User: The target is a GCN5-related N-acetyltransferase from Eggerthellaceae.

Target sequence: MTCDPSTPTIREATQQDAAAIARLAEDAGMGTLTPRGTSYVALDGDRIVGFIRIVEAEGDRYVSPIVVDPQARRLGVGRALMQDARTRYGALLFVARGPAVPFYTALGCEQVERERISPDLGEDCDTCPDFAACRPVPMIYR

Starting minibinder sequence: QHIFILEEKEASSEEEAKKKAEIMKRVAEEAIKELNVPPDRQLEAGTWFTPEGWKSYLYGRVKDKELGKKLRRRVEEKLREVGFKLELVKN

In silico complex, binder last:
């Protein structure tokens, strides 16, 4: 069978997922997430291996943020989360950190003009300890 | 523009957080009418969860920066009058 038996299960987050989400965000250097939007978790068996949060602004839907457990080391988790959210919401806007642009480009996302992104949902470099490495790139997953 | 997020930290359950979020939404709508905030604004009230429990939030965005600050302050005043213990988590 060559289909994707390791594709993670994705579901909307519940309060019982809060500790795992907080840990993933903290380990990714994001600190405390602002209270907004709807989160979805990716599961490998019973283990949460990533999450994505979708926030609506001005009629558009934003990924803010997406986090994958680095110990899972599965590019498929990030792709599964993005594809699942795209199916639920249609086109997704977001701001990629520069080093992640190749991943999003391979997924089929395109760069957009900064003006397309709501100022509230632009690069969140204020929480990034190394502003020089942030290099925000506005993108869309059509 | 002005963007703000207010958080009410004292909810013992999801049900309580939902009730508080509804109050936050109504208070914000009252303040919008009082201040004549144009329809090009955005409001969102909802619940949020952390490992510590349930919380309620109000997100607001107003294109006019000074009017947005007035709206946020007025909403804070109204909510504190009815006993909310607010934290401004984005301003």
């Amino acid at each position: 069978m060559t289909c994707d038996p390791s594709t993670p299960t994705i579901r909307e987050a519940t309060q019982q997922d809060a500790a795992a989400i907080a840990r993933l965000a903290e380990d990714a250097g994001m600190g405390t997430l602002t209270p907004r939007g709807t989160s979805y978790v990716a599961l490998d068996g019973d283990r949460i291996v990533g999450f994505i949060r979708i926030v609506e602004a001005e009629g558009d839907r934003y990924v803010s943020p997406i986090v994958v457990d680095p110990q899972a080391r599965r590019l498929g988790v990030g792709r599964a989360l993005m594809q699942d959210a795209r199916t639920r919401y249609g086109a997704l806007l977001f701001v990629a950190r520069g080093p992640a642009v190749p991943f999003y480009t391979a997924l089929g996302c395109e760069q957009v003009e900064r003006e397309r992104i709501s100022p509230d949902l632009g690069e969140d470099c204020d929480t990034c300890p190394d502003f020089a490495a942030c290099r925000p790139v506005p993108m869309i997953y059509r | 523009q002005h963007i703000f997020i207010l958080e009410e930290k004292e909810a013992s359950s999801e049900e309580e957080a939902k009730k508080k979020a509804e109050i936050m939404k109504r208070v914000a709508e009252e303040a919008i009418k009082e201040l004549n905030v144009p329809p090009d604004r955005q409001l969102e009230a909802g619940t949020w969860f952390t490992p510590e429990g349930w919380k309620s939030y109000l997100y607001g965005r107003v294109k006019d920066k000074e009017l947005g600050k007035k709206l946020r302050r007025r909403v804070e005043e109204k909510l504190r009058e009815v006993g909310f213990k607010l934290e401004l988590v984005k301003n």

Reply: All structures and effects on binding here are a model's predictions, plausible guesses that have not been measured.

User: What does R61W do to the starting design?

Reply: It is predicted to bind worse. The change replaces a positive charge on the binder's third strand with a large aromatic ring. Neither version has a reliable placement on the target, so contacts cannot explain the difference. The starting design remains the template.

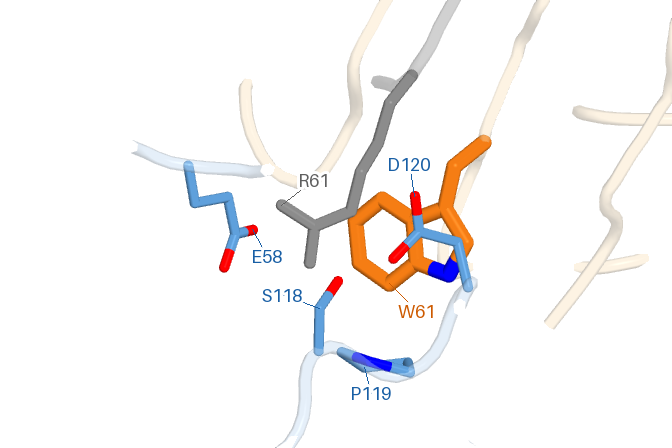
R61W near target Glu58, Ser118, Pro119 and Asp120, with the old side chain gray, the new one orange and target residues blue. Each close-up shows one of several predicted models, with close polar atoms joined by dashes; the text follows the consensus of the predictions, so the two can differ.

User: What about F49W together with Y57K?

Reply: Predicted affinity is lower. The binder gets a bigger ring on its second strand and trades a ring for a charge on its third. There is still no trustworthy pose to interpret, and neither change is kept.

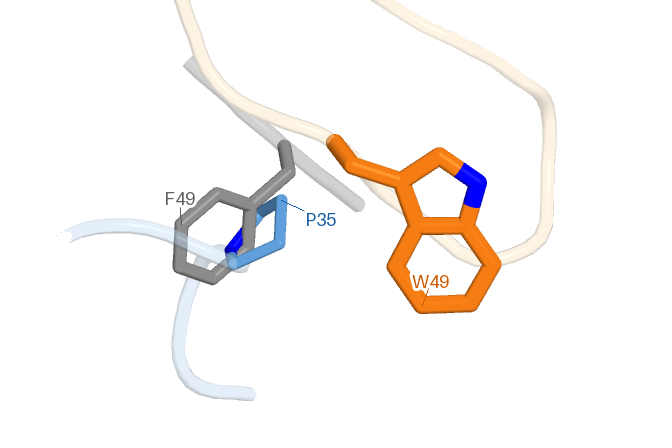
F49W near target Pro35, with the old binder laid onto the new pose.

User: And Q1M with Q42R?

Reply: This pair is predicted to bind more tightly. The binder, previously without a settled pose, now rests its N-terminal Met1 on target Pro119, while Arg42 on the second strand brushes target Glu58. Methionine suits proline's nonpolar ring, and arginine complements an acidic neighbor, but either change could be responsible. Both enter the template.

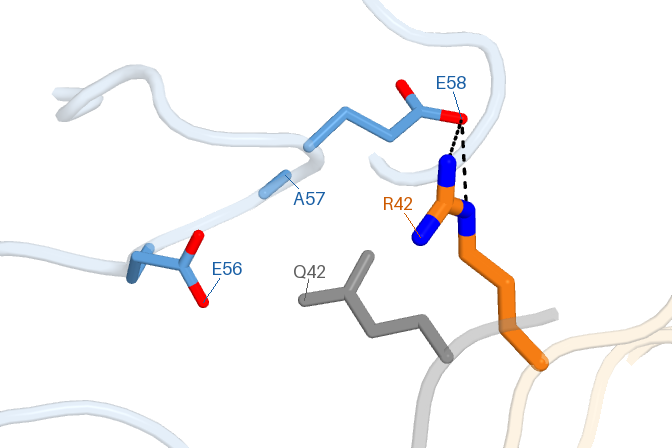
Q42R near target Glu56, Ala57 and Glu58.

User: What happens with G60L on the third strand?

Reply: Predicted affinity rises, although neither glycine nor leucine makes lasting contact with the target. Elsewhere, binder Pro51 gains a backbone hydrogen bond to target Gln15, and binder Ile5 loses contact with target Thr34. Leucine favors a strand more than glycine does, so it may steady the sheet and adjust how it sits. Leu60 joins the template.

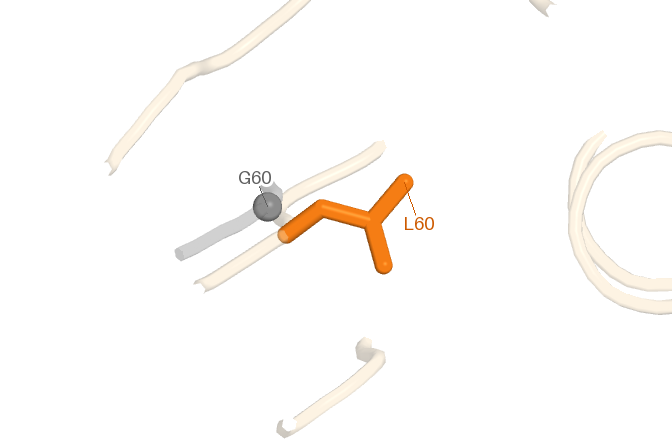
G60L, with no target residue close enough to be drawn.

User: How do R42E and F49H fare together?

Reply: They are predicted to bind much more weakly, with no dependable pose. In the template, binder Arg42 lies near the like charge of target Arg36, so glutamate might seem attractive. But binder Phe49 packs against target Ala13, Thr14, Gln15 and Ala18, and histidine is smaller and more polar. Either change could do the damage, and both are dropped.

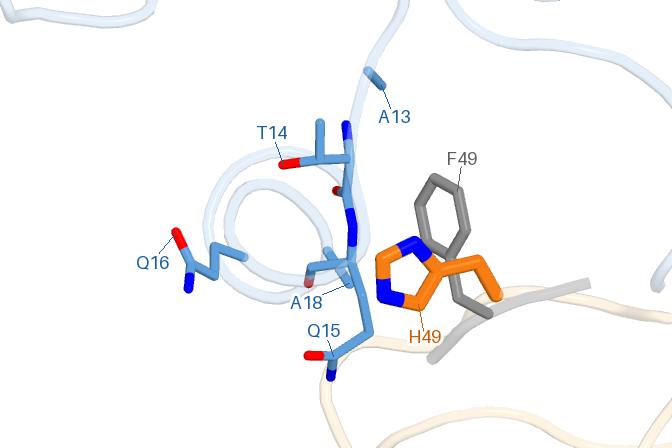
F49H near target Ala13, Thr14, Gln15 and Ala18, laid onto the template's pose.

User: What does E44Y do?

Reply: Predicted affinity falls sharply. Glu44, on the binder's second strand, forms a salt bridge with target Arg36. Tyrosine cannot supply that negative charge, and the variant has no clear placement. The charge pair probably helps anchor the binder, so Glu44 stays.

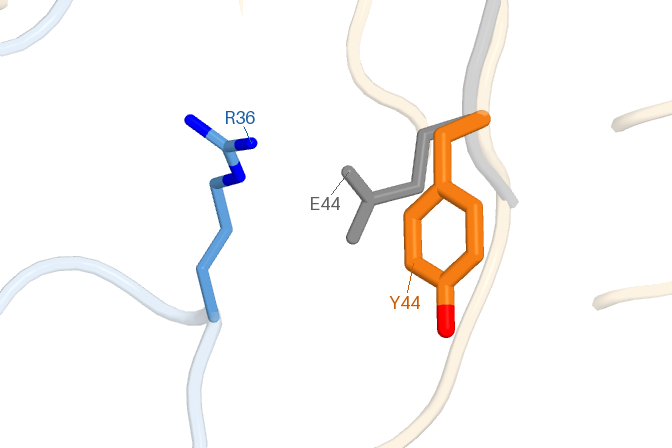
E44Y near target Arg36, laid onto the template's pose.

User: What about V89I on the fourth strand?

Reply: It is predicted to bind far worse. Valine and isoleucine both pack against target Pro35, so the contacts do not explain the drop. Possibly the site has little room for an extra carbon. The template keeps valine.

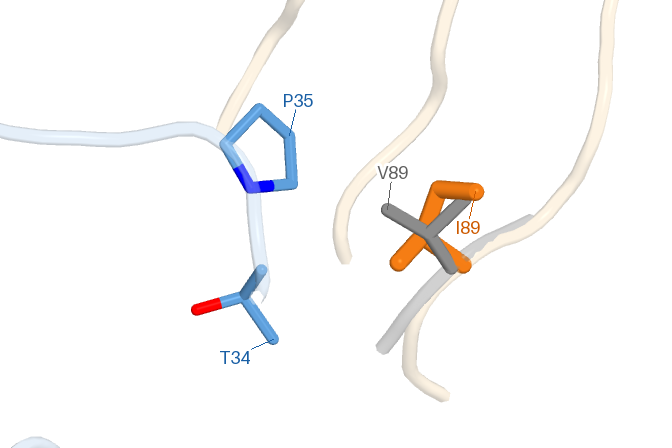
V89I near target Thr34 and Pro35.

User: And F49K combined with V89T?

Reply: The pair is expected to reduce affinity greatly, and the pose becomes uncertain. Lysine puts a flexible, charged chain where the binder's ring covered target Ala13 through Gln15 and Ala18. Threonine keeps valine's shape but brings a hydroxyl to the spot facing target Pro35. Both make nonpolar contacts more polar, though their effects cannot be separated. Neither is kept.

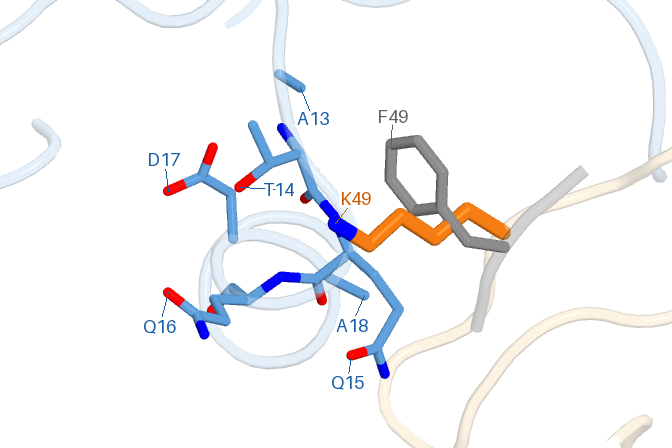
F49K near target Ala13, Thr14, Gln15 and Ala18, laid onto the template's pose.

User: What happens with E7R on the first strand?

Reply: Predicted affinity is much lower. Binder Glu7 only grazes target Pro35, yet with arginine the binder has no reliable pose. So faint a contact does not account for that, although a longer, positive side chain may be unwelcome near the loop carrying target Arg36. Glu7 stays.

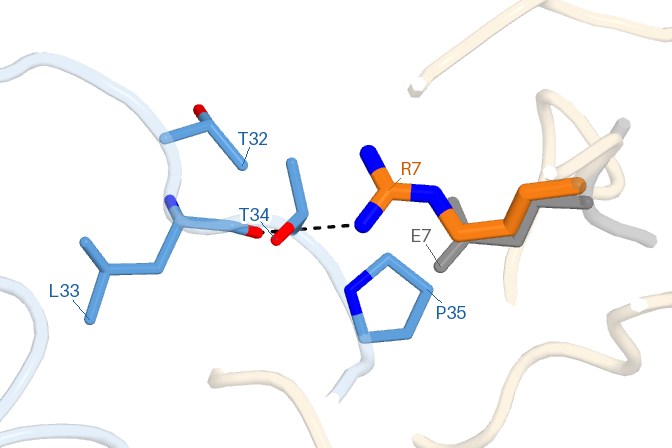
E7R near target Thr32, Leu33, Thr34 and Pro35.

User: How does V89Y fare?

Reply: It is predicted to bind much more weakly. Valine's compact contact with target Pro35 gives way to a bulky ring, and no convincing placement remains. Together with the isoleucine result, this suggests that binder position 89 tolerates little extra size. The template is unchanged.

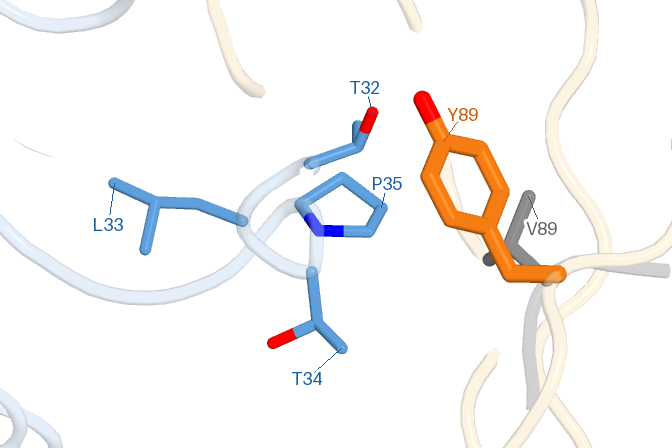
V89Y near target Thr32, Leu33, Thr34 and Pro35.

User: What does W48M do?

Reply: Predicted affinity drops steeply. Trp48, on the binder's second strand, lies against target Leu33, Thr34 and Pro35, while the methionine variant has no settled pose. Methionine is also hydrophobic, but it probably cannot replace a broad, rigid ring spanning three loop residues. Trp48 is retained.

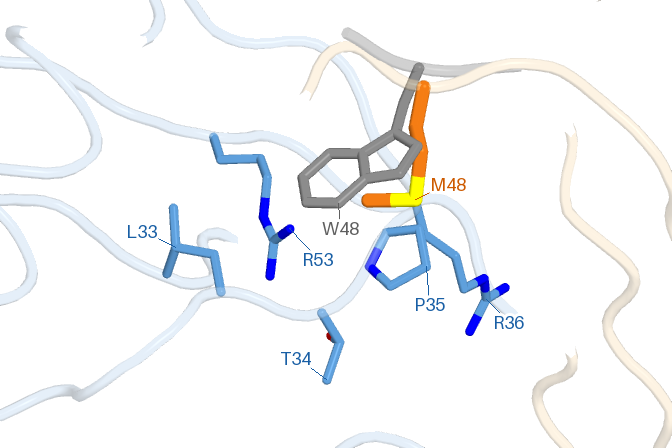
W48M near target Leu33, Thr34, Pro35 and Arg36, laid onto the template's pose.

User: And I3A?

Reply: It is predicted to bind worse. Ile3, on the binder's first strand, lightly touches target Pro119, Asp120 and Glu123, whereas alanine makes no lasting contact. The backbone hydrogen bond from binder Pro51 to target Gln15 also disappears, so even this marginal side chain may help position the sheet. Ile3 stays.

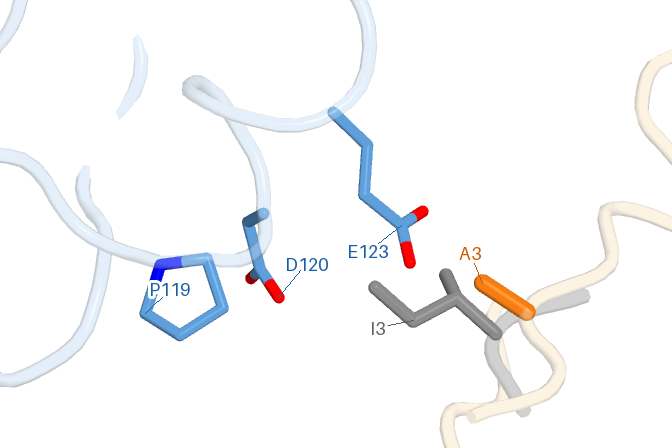
I3A near target Pro119, Asp120 and Glu123.

User: What about F49Y?

Reply: The change is expected to reduce affinity substantially. Tyrosine adds only a hydroxyl to the ring that packs on target Ala13, Thr14, Gln15 and Ala18, yet the pose is no longer dependable. That patch may lack room for the hydroxyl or a partner for it. This trial isolates binder position 49 and supports keeping phenylalanine.

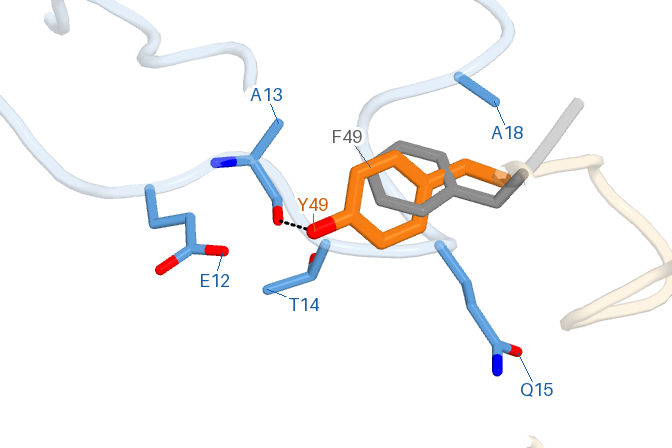
F49Y near target Glu12, Ala13, Thr14, Gln15 and Ala18.

User: What happens with I5V on the first strand?

Reply: Predicted affinity is far lower. Binder Ile5 packs on target Pro35, and valine touches both Pro35 and Thr34. However, binder Thr50 and Pro51 lose their backbone hydrogen bonds to target Gln15, which instead bonds to binder Trp54. The shorter side chain may shift the binder into a poorer fit despite the added contact. Isoleucine stays.

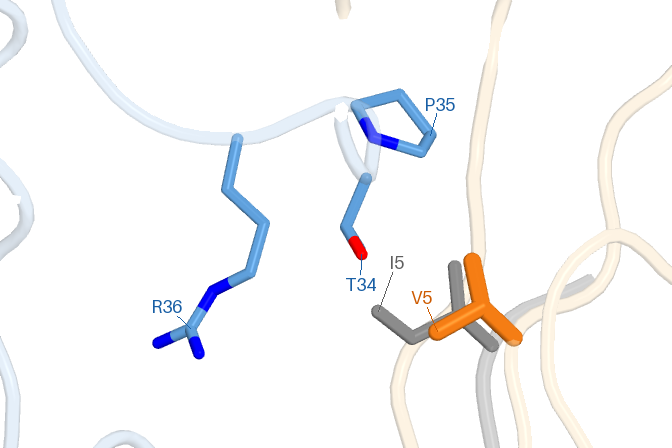
I5V near target Thr34, Pro35 and Arg36.

User: How do F49V and W54Y fare together?

Reply: They are predicted to bind far worse, leaving no clear pose. Valine offers much less surface than binder Phe49 to the patch around target Ala13 and Ala18. Trp54, on the binder's third strand, only skims target Gln15. Losing Phe49 is the likelier cause, but the trial cannot establish that, and both changes are discarded.

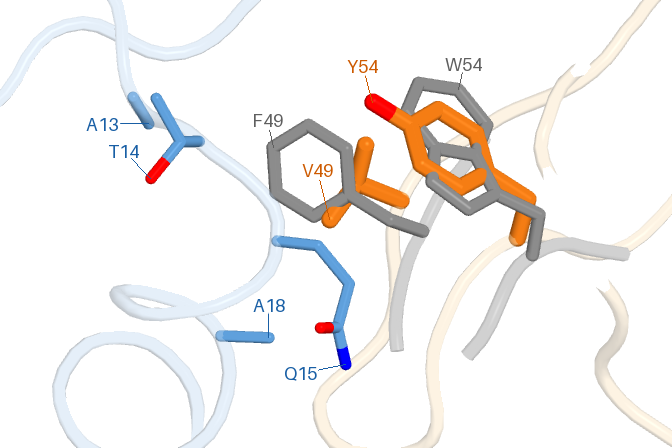
F49V and W54Y near target Ala13, Thr14, Gln15 and Ala18, laid onto the template's pose.

User: What does Y59F do?

Reply: It is predicted to bind better. Tyr59, on the binder's third strand, packs on target Arg36 and Asp120 and hydrogen-bonds to Asp120. Phenylalanine gives up that bond but keeps the packing, and binder Arg61 gains contact with target Pro119. A hydrogen bond need not repay the cost of taking a hydroxyl out of water, and removing it may let neighboring residues settle closer. Phe59 enters the template.

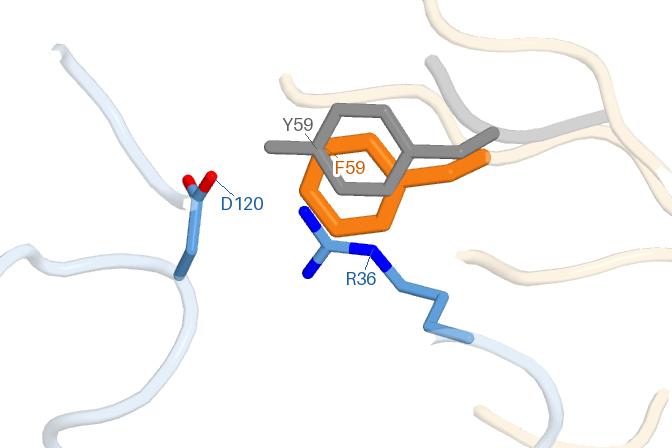
Y59F near target Arg36 and Asp120.

User: And E7Q?

Reply: Predicted affinity is essentially unchanged. Glutamine packs on target Pro35, which glutamate only grazed, with no evident benefit. Binder position 7 apparently does not need a negative charge, so arginine's earlier penalty more likely reflects its size or positive charge. The template keeps Glu7.

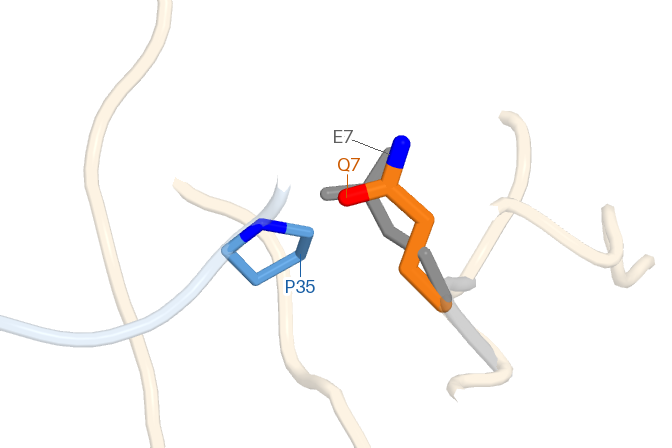
E7Q near target Pro35.

User: What about I5Y with T50Y?

Reply: Predicted affinity falls. Binder Tyr5 extends isoleucine's contact with target Pro35 to Thr34 and Arg36, and binder Tyr50 preserves threonine's backbone hydrogen bond to target Gln15. Meanwhile, binder Trp48 leaves target Leu33 and Thr34 for Arg36, Gly37 and Arg53. The added bulk may push tryptophan from a better seat, though neither change can be blamed alone. Both are dropped.

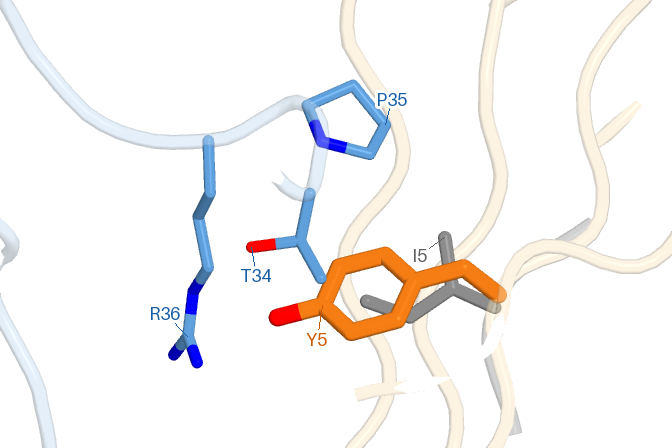
I5Y near target Thr34, Pro35 and Arg36.

User: Which design comes out best overall?

Reply: The template carrying Q1M, Q42R, G60L and Y59F does. It is predicted to bind far better than the starting design, and its interface is modelled with confidence.

Final sequence: MHIFILEEKEASSEEEAKKKAEIMKRVAEEAIKELNVPPDRRLEAGTWFTPEGWKSYLFLRVKDKELGKKLRRRVEEKLREVGFKLELVKN

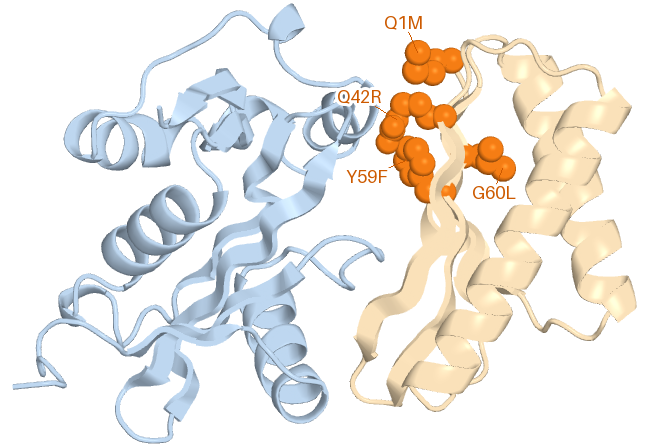
The final complex, with the target pale blue, the binder pale orange and side chains that differ from the start as orange spheres.

User: What does this target want from a binder?

Reply: The predictions favor a sheet that fits closely around the target's loop from Leu33 to Arg36. Binder Ile5, Trp48, Tyr57 and Val89 all meet target Pro35. Position 48 appears to need a broad aromatic ring, position 5 does best with isoleucine, and position 89 with compact valine. Binder Glu44 supplies the negative charge for target Arg36.

On one side, the predictions favor an unadorned phenyl ring at binder position 49, against target Ala13, Thr14, Gln15 and Ala18. Beside it, the backbone of binder Thr50 hydrogen-bonds to target Gln15, and binder Pro51 rests on target Ala18 and Ala19.

On the other side, the favored design answers the target's acids with arginines. Binder Arg42 forms a salt bridge with target Asp120, despite lying near target Arg36, and binder Arg61 pairs with both Glu58 and Asp120. Nonpolar packing comes from binder Met1 on target Pro119 and binder Phe59 on target Arg36 and Asp120, with Leu60 perhaps supporting the strand.

In the binder, the predictions argue against hydroxyls on the rings at 49 and 59, extra bulk at 89, shorter side chains at 3 and 5, arginine at 7, and giving up Trp48 or Glu44. They favor preserving the overall fit over simply adding contacts.